The target, the doublecortin domain of human oxygen-regulated protein 1: RSLVVFRNGDPKTRRAVLLSRRVTQSFEAFLQHLTEVMQRPVVKLYATDGRRVPSLQAVILSSGAVVAAGREPFKPGNYD

The starting antibody Fv: VH: QVQLQESGPGLVKPSETLSLTCTVSGFSASKLIIHWVRQAPGKGLEWLGVIDIGGDTGYNTPFTSRLTISVDTSKNQFSLKLSSVTAADTAVYYCAREKNTVLDHWGQGTLVTVSS VL: EIVLTQSPDFQSVTPKEKVTITCRASQSVGKYLHWYQQKPDQSPKLLIKHASTLESGIPSRFSGSGSGTDFTLTINSLEAEDAATYYCQQNWSERLTFGQGTKLEIK

Co-folded model of the target and the binder:
């Protein structure tokens, strides 16, 4: 299964990420993986509507898209 | 301009809880990302944890069972509580603001000595 | 945990000399490596952000370079006021770490 990851505040920057066992060992490991993919620190995830995505379970139950952020708050945008 | 000032008891007995505040002036605490960093006498800087906008916290691994960082927006203050202290927790404690991944404003620091 | 190792731990230097301090990360931190100066009895002060960007108000004799795992802070013409301890710090991972520090003293 793949996940579309947007950069917070920049809906044009998106990455497809495969949800493999290696990168889903823990939520911390997943965020470290996204940091490498996005080439900037990722410490929080949001749904495209700005709702917090706080765990791997929430990622798995998501609509297949998340917004990756550092410690800054969610920035609304057209994440499509 | 953002100004940060730490305050606390100075002396704490072993096994008790160390409690510090970081008072913010010139800016709203509700819009700050605050880190706590300590420095034992003659030693380097040790990161303790962070509280972000919205109140989410992250703690350095050795402190996860003993450390609580919080914010009181009505008082424009951040707080640090470290339980079950020992002499190893003697240090100068700093609060510092994060902006764009850097710690660009630091408080003056407050020395806490753990001694019976 | 990302370990930052600075070199040297200590250096006694003559004014006007060029000083180089290195910071090596145990894994890549991209450009999310920052430098701080701490003078005796003072809090740390930001010097260099994102490996190479000079913070506003910092003299141009300070510069930074590097990316990934190997980083350098340079003071091109040391002044007496530069006697301090220098720390690198990474904010690539969610757990920040500092280097152990490099203390510069004036001969």
């Amino acid at each position: 299964r793949s996940l579309v990851v947007f950069r917070n505040g920049d809906p044009k920057t998106r990455r497809a990420v495969l949800l493999s066992r290696r990168v889903t060992q823990s939520f911390e490991a997943f965020l470290q993986h996204l940091t490498e993919v996005m080439q900037r620190p990722v410490v929080k995830l949001y749904a495209t509507d700005g709702r917090r995505v706080p765990s791997l379970q929430a990622v798995i139950l998501s609509s297949g898209a998340v917004v990756a952020a550092g410690r800054e708050p969610f920035k609304p945008g057209n994440y499509d | 301009q953002v100004q940060l000032q730490e305050s606390g008891p100075g002396l704490v007995k072993p096994s008790e809880t160390l409690s510090l505040t970081c008072t913010v002036s010139g800016f709203s605490a509700s819009k700050l990302i605050i880190h706590w960093v300590r420095q034992a006498p003659g030693k380097g800087l040790e990161w303790l944890g962070v509280i972000d906008i919205g109140g989410d916290t992250g703690y350095n691994t050795p402190f996860t069972s003993r450390l609580t960082i919080s914010v009181d927006t009505s008082k424009n203050q951040f707080s640090l509580k470290l339980s079950s202290v020992t002499a190893a927790d003697t240090a100068v404690y700093y609060c510092a603001r994060e902006k764009n991944t850097v710690l660009d404003h630091w408080g003056q620091g407050t020395l806490v000595t753990v001694s019976s | 945990e990302i370990v930052l190792t600075q070199s040297p731990d200590f250096q006694s230097v003559t004014p006007k000399e060029k000083v180089t301090i290195t910071c090596r990360a145990s894994q890549s931190v991209g450009k999310y490596l920052h430098w701080y100066q701490q003078k005796p009895d003072q809090s740390p002060k930001l010097l260099i952000k994102h490996a190479s960007t000079l913070e506003s108000g910092i003299p141009s004799r300070f510069s930074g370079s590097g990316s990934g795992t190997d980083f350098t802070l340079t003071i091109n013409s040391l002044e007496a006021e530069d006697a301090a301890t220098y720390y690198c710090q990474q904010n690539w991972s969610e757990r920040l770490t500092f280097g152990q520090g490099t203390k510069l003293e004036i001969k």

Binder residues are labeled heavy or light and numbered sequentially along each chain; all others belong to the target. Every structure here was modeled, so each effect on binding is a prediction, not a measurement.

The site was largely basic. Heavy Asp52 and Asp56 in CDR-H2 formed salt bridges with target Lys44 and Arg52, respectively. Heavy Ile33 and Val50 lay against target Arg71, and heavy Ile53 against Pro73. Light Tyr32 covered the target loop at Arg40 and Pro41, while light Trp92 met Gln39 and the helical Thr35 and Glu36. Light Glu94 sat near target Glu28 and made a backbone hydrogen bond to Arg71.

The heavy D52Q design was set against the parent sequence, and its predicted binding was far inferior. Glutamine lacks the charge that had paired with Lys44 on a target strand, a plausible cause, although no reliable pose emerged to confirm it.

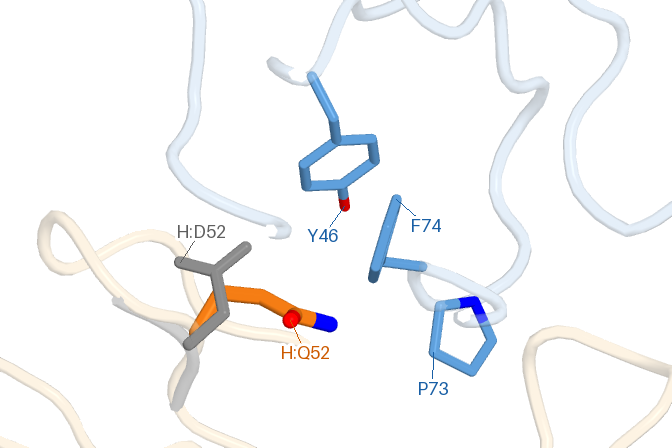
Heavy D52Q near target Tyr46, Pro73 and Phe74, with the old binder laid onto the new pose, the old side chain gray, the new one orange and target residues blue. Here and below, any dashes link polar atoms that lie close in one sampled model; some don't hold up in repeat predictions, and the text doesn't count them.

Light N91F seemed to strongly disfavor the modeled complex. This CDR-L3 asparagine had only grazed target Pro41. There may have been no room for a ring, but the pose was too uncertain to tell.

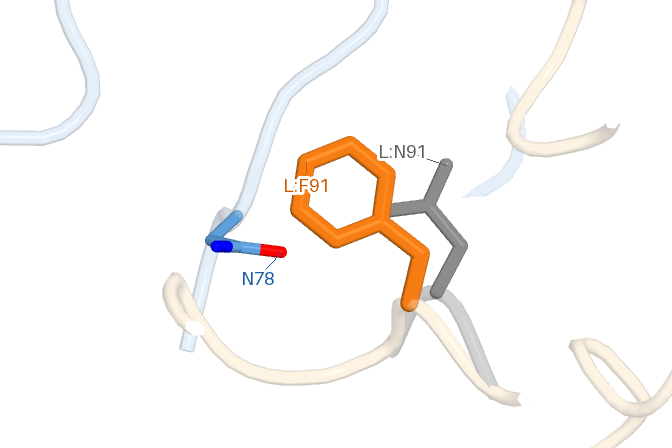
Light N91F and target Asn78, with the old binder laid onto the new pose.

With light W92I in place, predicted engagement matched that of the parent sequence, which was retained. Isoleucine kept target Thr35 but gave up Glu36 and Gln39. New hydrogen bonds may have compensated, from light Tyr32 to the Gln39 backbone and from light Asn91 and Ser93 to Arg71.

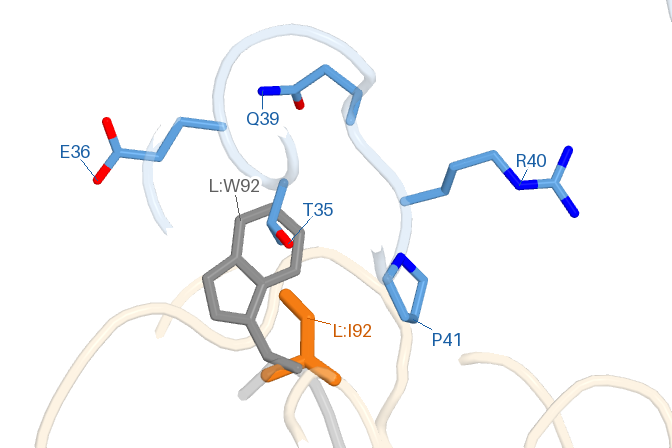
Light W92I with target Thr35, Glu36, Gln39, Arg40 and Pro41.

Light Y32F left computed affinity about unchanged and was not adopted. Either CDR-L1 ring rested on target Arg40 and Pro41, suggesting that the hydroxyl added little.

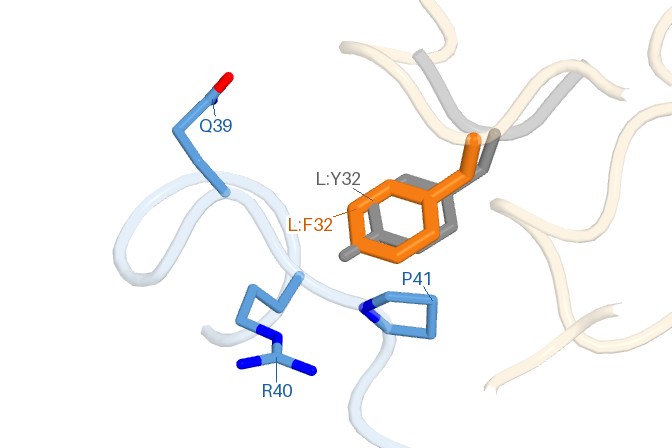
Light Y32F with target Gln39, Arg40 and Pro41.

For heavy G58L and T101Y with light G30N, the prediction was better binding. In CDR-H3, heavy Tyr101 settled against target Pro41, which threonine had only brushed; aromatic rings often pair well with proline. Neither glycine had made a lasting contact, whereas light Asn30 hydrogen-bonded to target Gln39 and heavy Leu58 just reached Arg71. Light Trp92 also picked up Arg40. No edit could be credited alone, and all three entered the parent sequence.

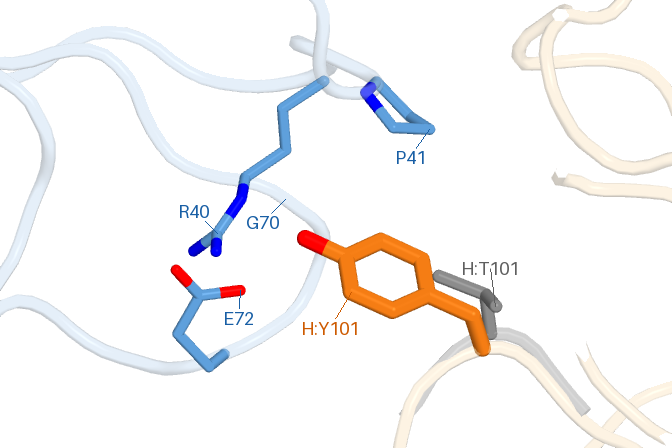
Heavy T101Y with target Arg40, Pro41, Gly70 and Glu72.

Heavy G54E was compared with this new parent sequence, and its modeled binding was superior. Where glycine had offered no steady contact, glutamate formed salt bridges with target Lys44 and Arg52 and a hydrogen bond with Tyr46. Heavy Asp56 also paired with Lys44. Another CDR-H2 acid apparently suited this basic patch, and the edit was kept.

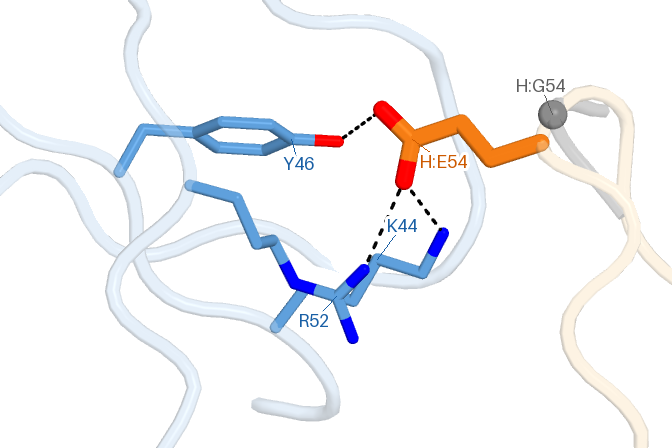
Heavy G54E with target Lys44, Tyr46 and Arg52.

Light N30S with Y32F seemed to leave predicted complex formation unaffected, and the pair was set aside. Serine traded the hydrogen bond to target Gln39 for a glancing contact, while the ring stayed on Arg40 and Pro41. That bond therefore looked dispensable.

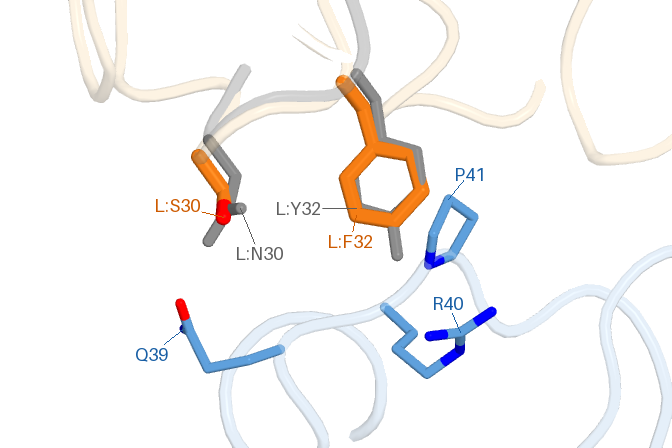
Light N30S and Y32F with target Gln39, Arg40 and Pro41.

With heavy D52E and light W92E in place, predicted engagement was far worse. The aspartate had paired with target Lys44, and the tryptophan had spanned Thr35, Glu36 and Gln39 through Pro41. Lengthening one acid or placing another near Glu36 could have hurt, but no dependable pose showed how.

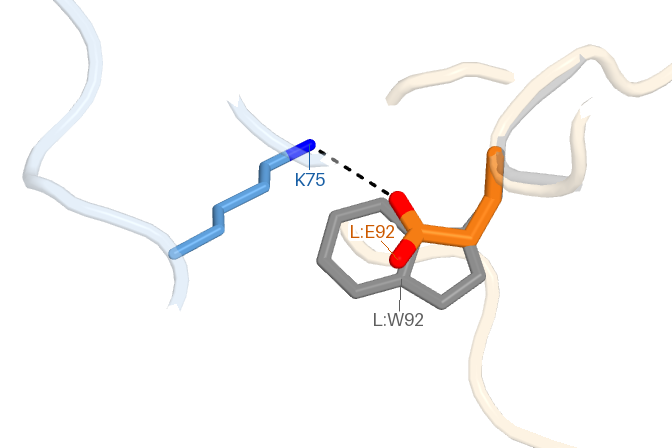
Light W92E and target Lys75, with the old binder laid onto the new pose.

Heavy D52Y with light Y32H and W92L sharply lowered expected affinity. The edits removed an acid facing target Lys44 and changed both light-chain rings over Arg40 and Pro41. The binder could not be placed with confidence, and blame could not be divided.

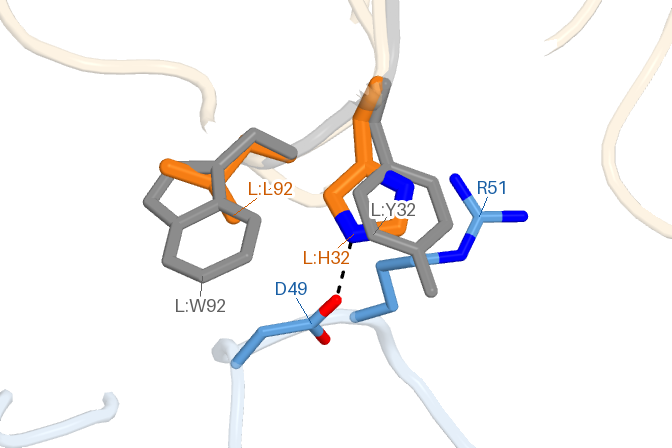
Light W92L and Y32H near target Asp49 and Arg51, with the old binder laid onto the new pose.

For heavy V50W and I53F with light N30H, the forecast was much worse binding. The enlarged heavy residues kept their partners and added target Val43 and Glu72, respectively, while histidine preserved the bond to Gln39. However, heavy Asp56 lost its bridge to Lys44, and light Glu94 its backbone bond to Arg71. The added bulk may have shifted the binder at the expense of these polar contacts.

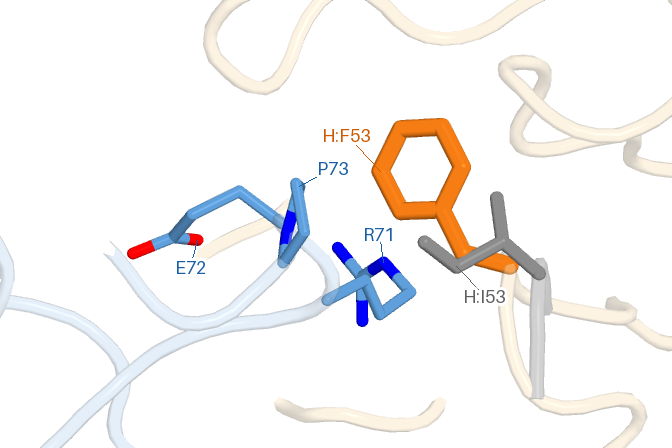
Heavy I53F with target Arg71, Glu72 and Pro73.

Heavy I53P with light Y32F was set against the parent sequence, and its computed binding was slightly superior. Proline stayed on target Pro73, and phenylalanine on Arg40 and Pro41. Heavy Glu54 gained packing against Lys44 and Tyr46, and heavy Ile33 against Glu72. Since Y32F had been neutral earlier, proline may have helped by shaping CDR-H2, though it was not tested alone. Both edits were carried forward.

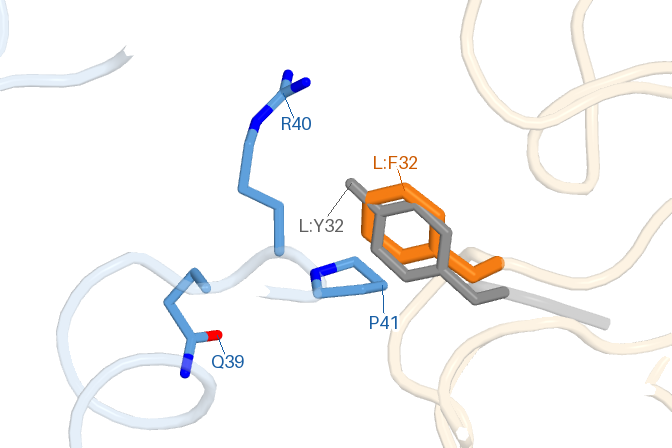
Light Y32F with target Gln39, Arg40 and Pro41.

Heavy D52E with light F32L appeared to strongly disfavor the modeled complex. The longer acid still paired with target Lys44 and now touched Arg71, but heavy Glu54 lost Lys44 and heavy Val50 lost Arg71. Leucine held Pro41 without reaching Arg40. Disturbed neighbors in CDR-H2, the missing ring, or both could have been responsible.

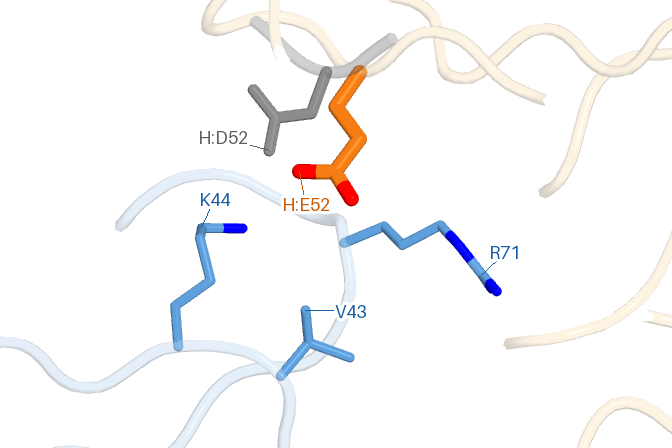
Heavy D52E with target Val43, Lys44 and Arg71.

With light W92F in place, the target was predicted to be engaged less well. The smaller ring kept target Thr35, Gln39 and Arg40 but lost Pro41. Across the interface, heavy Pro53 left Pro73 and heavy Glu54 stopped packing against Tyr46. Gains elsewhere, including a salt bridge from light Arg95 to target Glu28, apparently did not compensate.

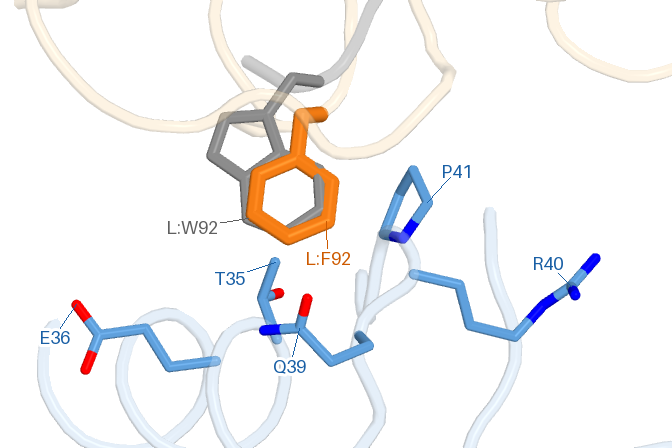
Light W92F with target Thr35, Glu36, Gln39, Arg40 and Pro41.

Light E94S raised predicted affinity and joined the parent sequence. The glutamate had by then only skimmed target Arg71, and serine restored the backbone hydrogen bond. Light Arg95 paired with target Glu28, and light Trp92 regained Glu36, although heavy Ile33 lost Glu72. Removing a CDR-L3 acid that had started near Glu28 plausibly eased repulsion.

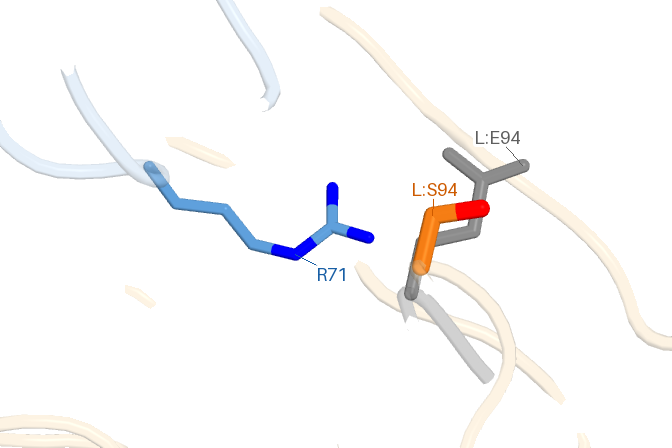
Light E94S with target Arg71.

For heavy Y101M, the prediction was essentially no change, and tyrosine stayed. It had contacted target Pro41 and Gly70 and hydrogen-bonded to the Pro41 backbone, whereas methionine lay along Arg40 and Pro41. Covering the proline seemed sufficient. The bridge from light Arg95 to Glu28 also disappeared without evident cost.

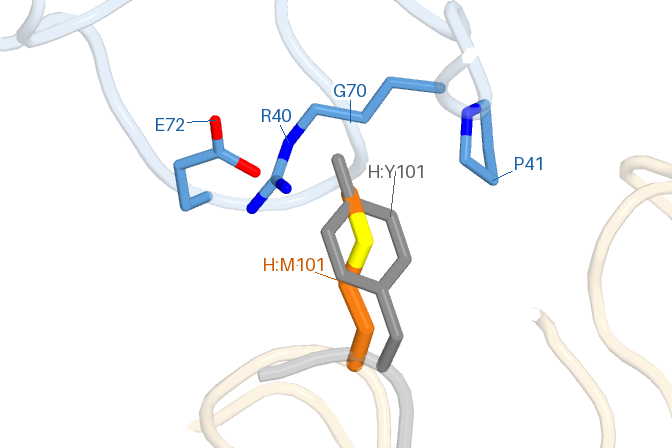
Heavy Y101M with target Arg40, Pro41, Gly70 and Glu72.

Light W92T was weighed against the parent sequence, and its modeled binding was inferior. Broad coverage of the target helix and loop shrank to faint contact with Thr35 and Pro41. Light Asn30 and heavy Tyr101 also lost their hydrogen bonds. Extra packing by light Phe32 and a bridge from heavy Glu98 to target Arg71 seemed too little to offset this.

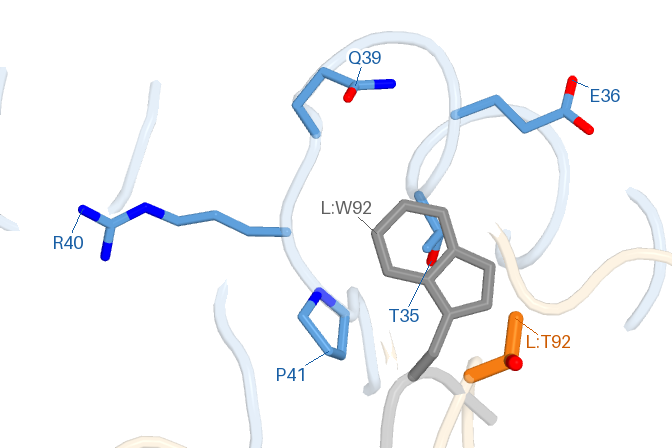
Light W92T with target Thr35, Glu36, Gln39, Arg40 and Pro41.

Relative to the parent sequence, heavy E54W was predicted to disfavor complex formation. Tryptophan still hydrogen-bonded to target Tyr46 and lay against it and Arg52, but the salt bridges to Lys44 and Arg52 were gone. Charge appeared to matter more here than surface area.

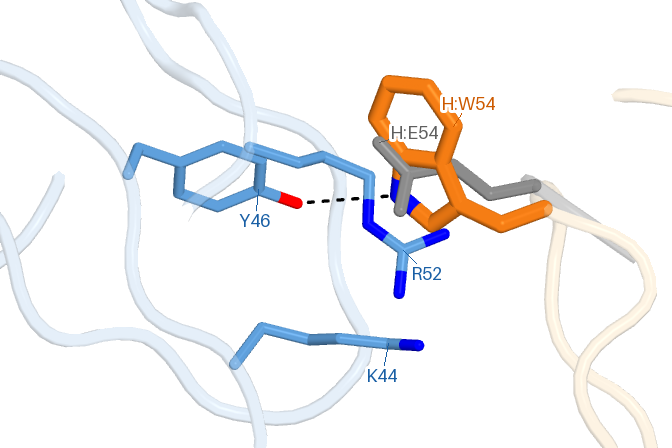
Heavy E54W with target Lys44, Tyr46 and Arg52.

The best design carried heavy I53P, G54E, G58L and T101Y with light G30N, Y32F and E94S. It was predicted to bind far better than the start, through a confidently modeled interface.

Its sequence: VH: QVQLQESGPGLVKPSETLSLTCTVSGFSASKLIIHWVRQAPGKGLEWLGVIDPEGDTLYNTPFTSRLTISVDTSKNQFSLKLSSVTAADTAVYYCAREKNYVLDHWGQGTLVTVSS VL: EIVLTQSPDFQSVTPKEKVTITCRASQSVNKFLHWYQQKPDQSPKLLIKHASTLESGIPSRFSGSGSGTDFTLTINSLEAEDAATYYCQQNWSSRLTFGQGTKLEIK

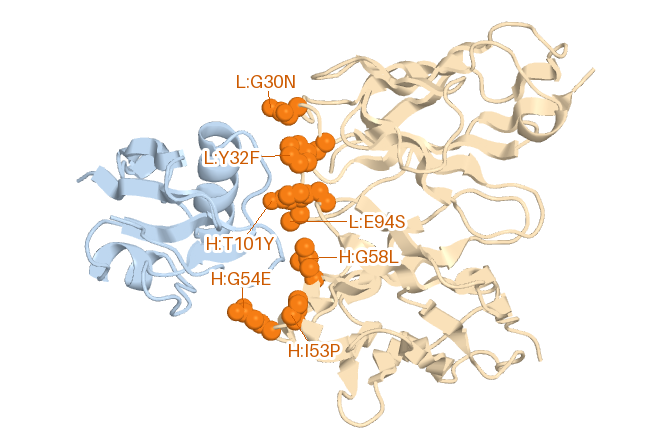
The whole final complex, with the target pale blue, the binder pale orange and side chains that differ from the start shown as orange spheres.

Overall, the predictions favored an acidic CDR-H2 facing target Lys44, Tyr46 and Arg52, built from heavy Asp52, Glu54 and Asp56. Beside it, they favored modest nonpolar side chains, with heavy Ile33 and Val50 on Arg71 and heavy Pro53 on Pro73. Around target Pro41, they favored tyrosine or methionine at heavy 101 and phenylalanine or tyrosine at light 32. Tryptophan was the safest choice at light 92, although isoleucine matched it in the starting background. Small, neutral serine was preferred at light 94, while the hydrogen bond from light 30 seemed optional.

The predictions argued against an acid near target Glu28, phenylalanine at light 91, and trading the charge at heavy 54 for bulk. Enlarging heavy 50 and 53 together was also suspect. Every design that replaced heavy Asp52 was predicted to bind far worse, even with glutamate there, though only glutamine was tested alone.